# A helical minibinder against a VapC ribonuclease

A helix-borne tyrosine, met by three aliphatic binder side chains, marked this site on a VapC toxin family PIN domain ribonuclease from Cytophagia. No binding was measured here; every structure and outcome was a prediction.

Target sequence: MSARFEINGVELVVDTNVLINLAEGKPGLDQYVNGNRLYVSSITEIELLGWYKITKEQVAFFTLLLSDCKIVGLKSEVKKLAIGLKQKQKVRLPDAIIAATSLYLDLPLVTYDSGFEKIKNENLILLS

Starting binder, 84 residues: MEEKLKKYVDLFIAAIEDPEDKEIYGPQIRKIAEMVLAGAPLQEVFSALGDIYNNLDMNEELLHLYRKVITEAIRYLVEYEKKQ

That tyrosine was target Y32, and its partners were binder L42 on helix 3 and I74 and V78 on helix 4. Helix 3 also lay against the target's N-terminal segment around V10, while helix 4 reached the polar target loops carrying D106, E122 and N123. Each round made one or two swaps in the template, meaning the best binder so far.

## The helices around target V10

In round 1, under K68R and I70V together, the predicted interface became stronger. On helix 4, R68 kept the lysine's salt bridge to target D106 and hydrogen bond to N123, and added contact with E122. The smaller V70 still touched target V10, which binder L49 now reached too. Neither swap could be credited alone, and both entered the template.

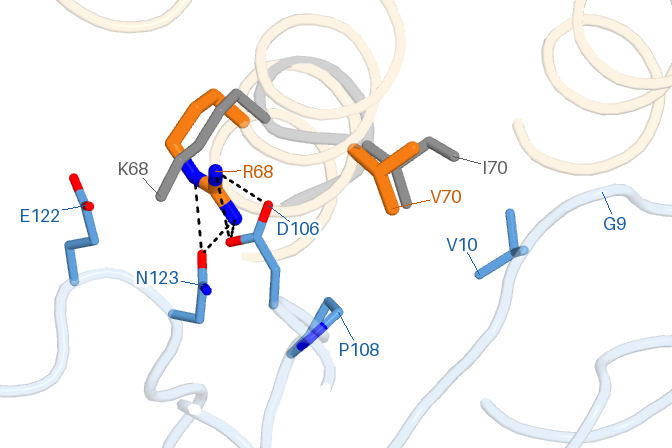
K68R and I70V near target V10, D106, E122 and N123, with old side chains gray, new ones orange and target residues blue. Only one of the repeated predictions is pictured each time, with dashes for its possible hydrogen bonds; only those that persist from model to model count as bonds in the text.

In round 2, the L49N variant performed worse than the template in the prediction. Leucine on helix 3 had rested against target V10, whereas asparagine hydrogen-bonded to the backbone of target N8. The polar bond probably did not repay the lost hydrophobic contact, and L49 stayed.

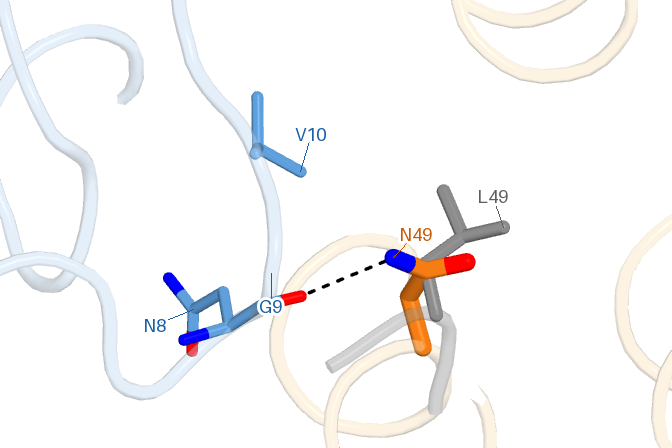
L49N beside target N8, G9 and V10.

## Helix 4 and the polar loops

In round 3, T71W was expected to lower affinity sharply. Threonine had both touched and hydrogen-bonded to target N123. Tryptophan spread across target D106, L107, P108 and N123 but lost that bond, and contacts from binder Q43 and F46 were lost as well. The bulky ring may have shifted how the binder sat, and it was discarded.

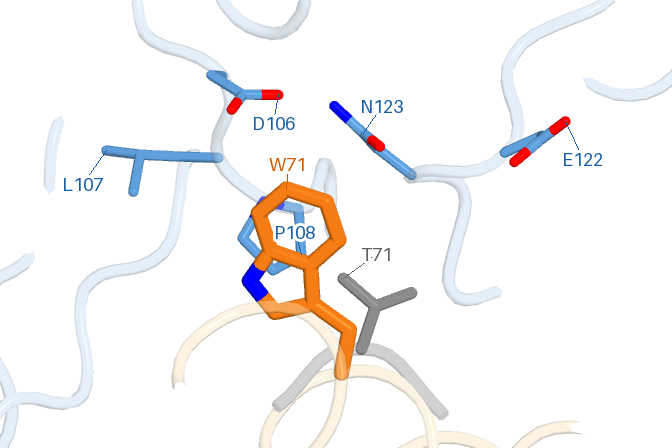
T71W among target D106, L107, P108 and N123.

Round 4 tried H64N, which weakened predicted affinity. Histidine had hydrogen-bonded to target D106, while asparagine found no steady partner, perhaps because its reach was shorter. A new salt bridge between binder K4 and target E122 evidently did not compensate, so H64 remained.

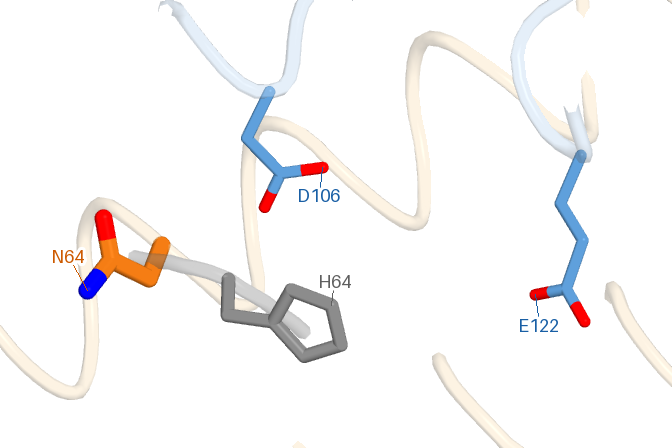
H64N with target D106 and E122.

In round 5, R67M weakened modelled binding. Arginine had formed a salt bridge with target E11, hydrogen-bonded to the L105 backbone and lain along D106 and L107. Methionine kept only the L107 contact, suggesting that a side chain making no polar bond suited this spot poorly. The swap was dropped.

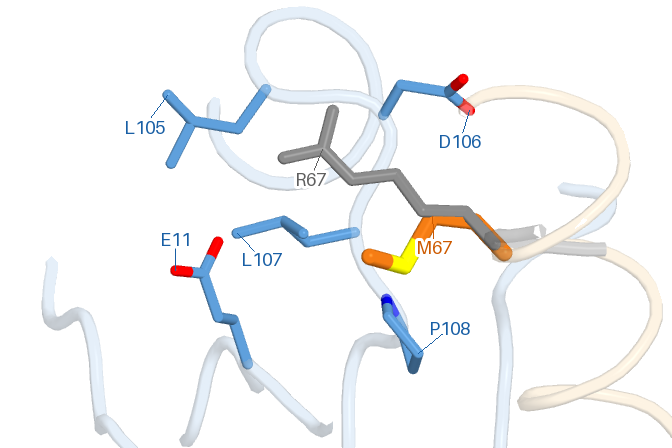
R67M near target E11, L105, D106 and L107.

## The hydrophobic patch and its rim

In round 6, under F46I, the predicted interface became neither stronger nor weaker. Phenylalanine on helix 3 had touched target V10, Y32 and N36; isoleucine kept V10 and N36 and exchanged Y32 for G9. A branched hydrophobic group apparently served about as well as the ring. The template retained F46.

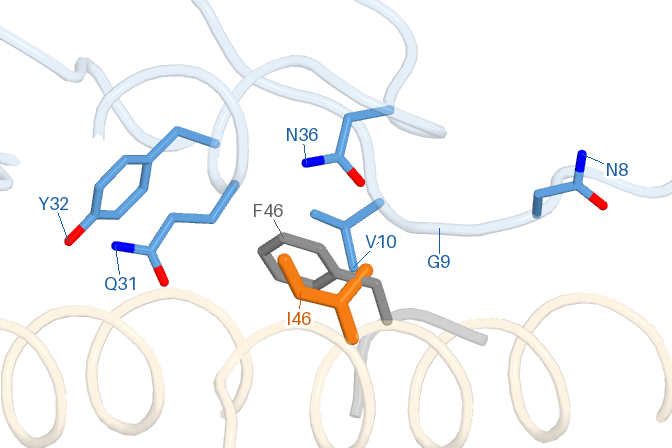
F46I among target G9, V10, Y32 and N36.

In round 7, the E72Y variant was predicted to outperform the template. Both glutamate and tyrosine at this helix 4 position only grazed target E122, although binder Y53 gained contact with target E11. Removing a negative charge near E122 may have helped, but the direct contacts did not explain the gain. Y72 was carried forward.

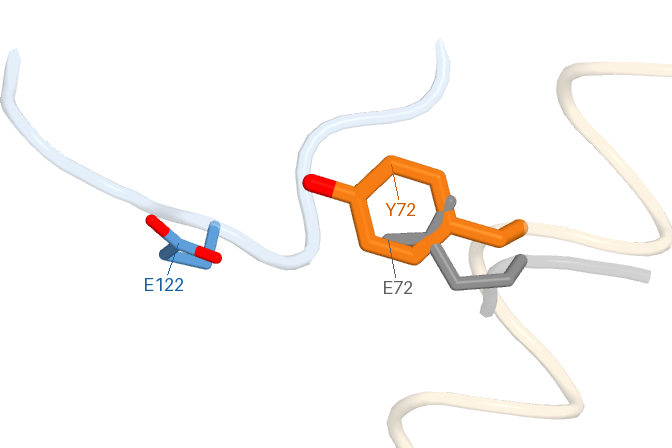
E72Y beside target E122.

In round 8, L42Y was expected to lower affinity greatly. Tyrosine met the same target residues as leucine, Q31 and Y32, yet binder Y53 lost target I7 and E11, and binder R67 lost target D106. The larger, more polar ring possibly displaced helix 3. Leucine stayed.

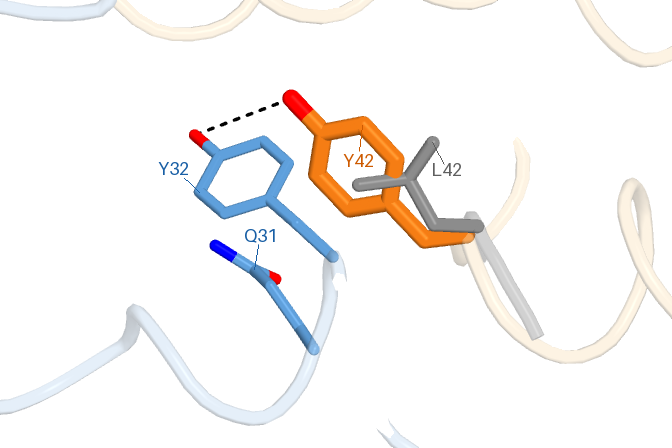
L42Y against target Q31 and Y32.

In round 9, L49F had essentially no effect on computed binding. Phenylalanine lay against target V10 just as leucine had. Taken with the asparagine result, this suggested that hydrophobic character mattered more here than exact shape. The template kept L49.

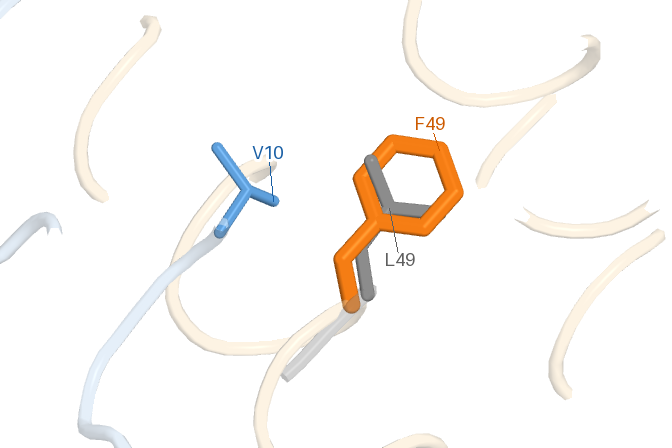
L49F next to target V10.

In round 10, under Y53L and Y66L, the predicted interface became far weaker. Binder Y53 had touched target I7 and E11 and made a backbone hydrogen bond to R4; leucine merely brushed target I7 and G9. Binder Y66 had only grazed target V10, and L66 held no steady contact. Although the visible losses were mostly at position 53, the pairing left the cause unresolved. Neither swap was kept.

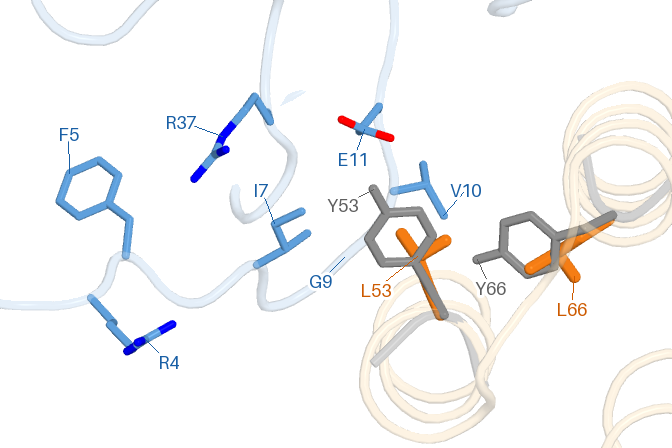
Y53L and Y66L near target R4, I7, G9, V10 and E11.

In round 11, the variant carrying N54Y and I74W was predicted to perform far worse than the template. Binder N54 had touched target E6 and hydrogen-bonded to the I7 backbone, while binder I74 had nestled against target Y32 and I125. The variant could not be placed reliably on the target, so its contacts were unknown. Crowding by tryptophan was plausible, but so was disruption at position 54. Both swaps were discarded.

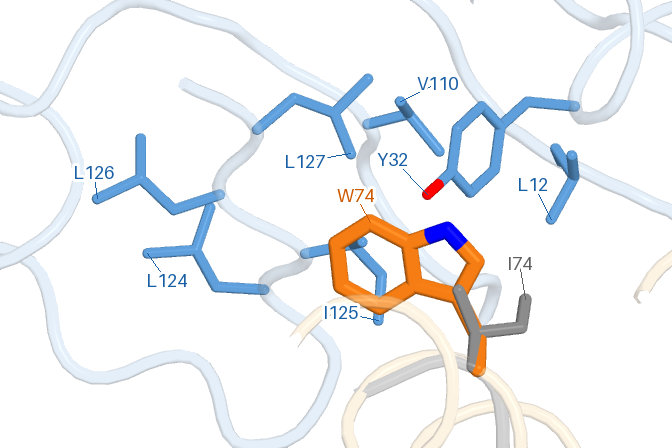
I74W, with the variant laid onto the earlier design's pose, near target L12, Y32, I125 and L127.

In round 12, L42I with Y53V was expected to leave affinity about intact. Isoleucine preserved leucine's contacts with target Q31 and Y32, whereas valine gave up the tyrosine's hold on target R4, I7 and E11. Unless I42 compensated, those contacts were dispensable, which cautioned against blaming round 10 on position 53 alone. The template was unchanged.

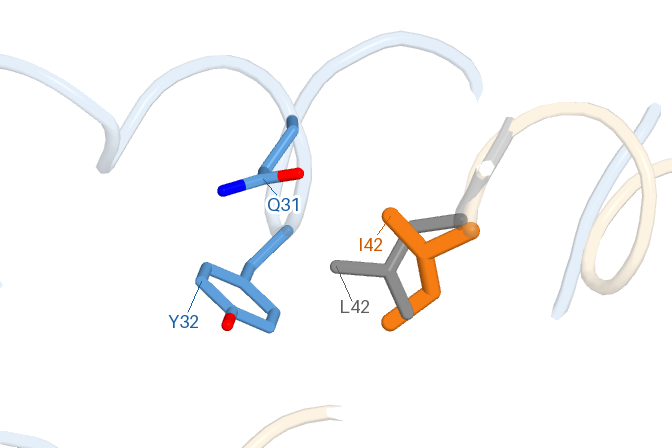
L42I against target Q31 and Y32.

## The loops bearing target D106 and N123

Round 13 tried T71K, which greatly weakened predicted affinity. Lysine still hydrogen-bonded to target N123 and also touched P108, but binder L49, Y53 and N54 lost contacts with target V10, E11 and E6, respectively. Since tryptophan had also fared badly, excess size was a likelier explanation than hydrogen bonding. T71 remained.

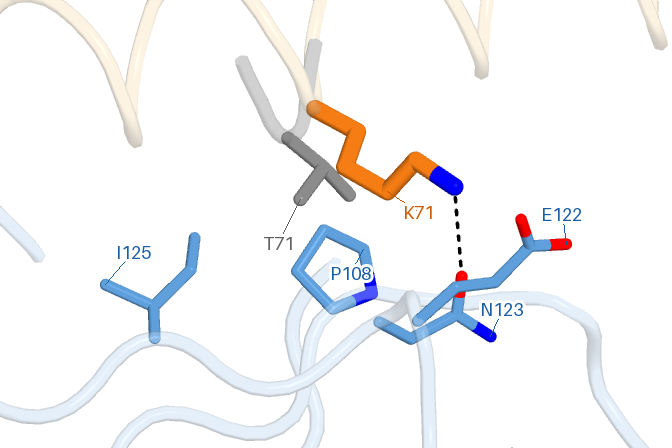
T71K near target P108, E122, N123 and I125.

In round 14, R68Q severely weakened modelled binding. In this template, arginine lay against target E122 and formed a salt bridge with it. Glutamine offered only a hydrogen bond to target N123, and binder L49 and Y53 lost contacts too. Positive charge seemed valuable beside these acidic loops, and R68 stayed.

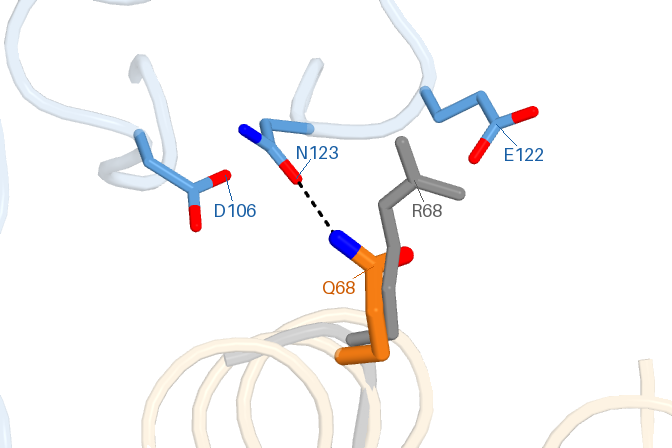
R68Q among target D106, E122 and N123.

In round 15, under R67N, the predicted interface became stronger. Asparagine gave up arginine's contacts, including the salt bridge to target E11, and hydrogen-bonded to the backbone of target D106. Arginine and asparagine both bonded to this stretch of backbone while methionine did not, so that interaction may have mattered more than charge. The shorter side chain might also have cost less to immobilize. N67 entered the template.

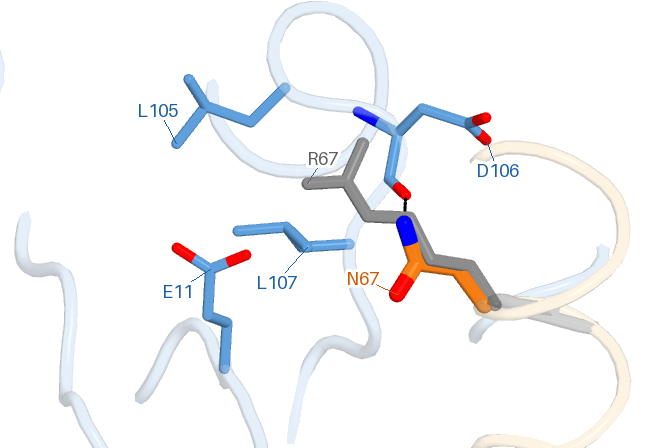
R67N near target E11, L105, D106 and L107.

## The edge at target Q31 and N34

In round 16, the Q43F variant performed on par with the template in the prediction. Glutamine on helix 3 had hydrogen-bonded to the backbones of target Q31 and N34, while phenylalanine made no lasting contact. Those bonds apparently added little, perhaps because water could replace them. Q43 was retained.

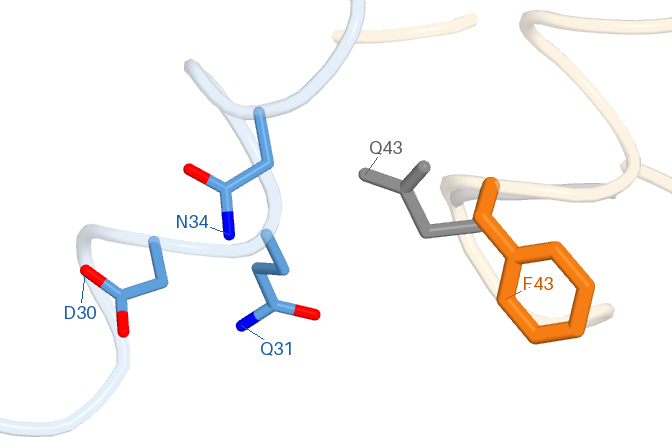
Q43F beside target D30, Q31 and N34.

## The whole interface

The best design carried R67N, K68R, I70V and E72Y, all on helix 4. It was predicted to bind far better than the start, with a confidently modelled interface.

Final sequence: MEEKLKKYVDLFIAAIEDPEDKEIYGPQIRKIAEMVLAGAPLQEVFSALGDIYNNLDMNEELLHLYNRVVTYAIRYLVEYEKKQ

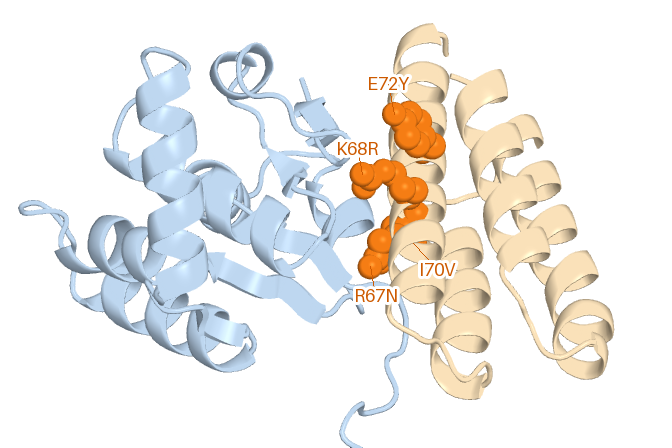
The final complex, with the target pale blue, the binder pale orange and the side chains that differ from the start as orange spheres.

The predictions favored hydrophobic cover over target Y32 and V10, supplied by binder L42, F46, L49, V70, I74 and V78. Positions 46 and 49 accepted either aliphatic or aromatic side chains, whereas position 42 appeared to prefer a leucine-sized one.

At the polar loops, they favored binder H64 bonding to target D106, a compact backbone-bonding amide at 67, a positive charge at 68 and a small threonine at 71 against target N123. Tyrosine was preferred over glutamate at binder position 72, for unclear reasons.

They disfavored long or bulky residues at binder position 71, tyrosine at 42, asparagine at 49 or 64, methionine at 67 and glutamine at 68. The pairs Y53L with Y66L and N54Y with I74W were also best avoided, although no single swap in either could be blamed.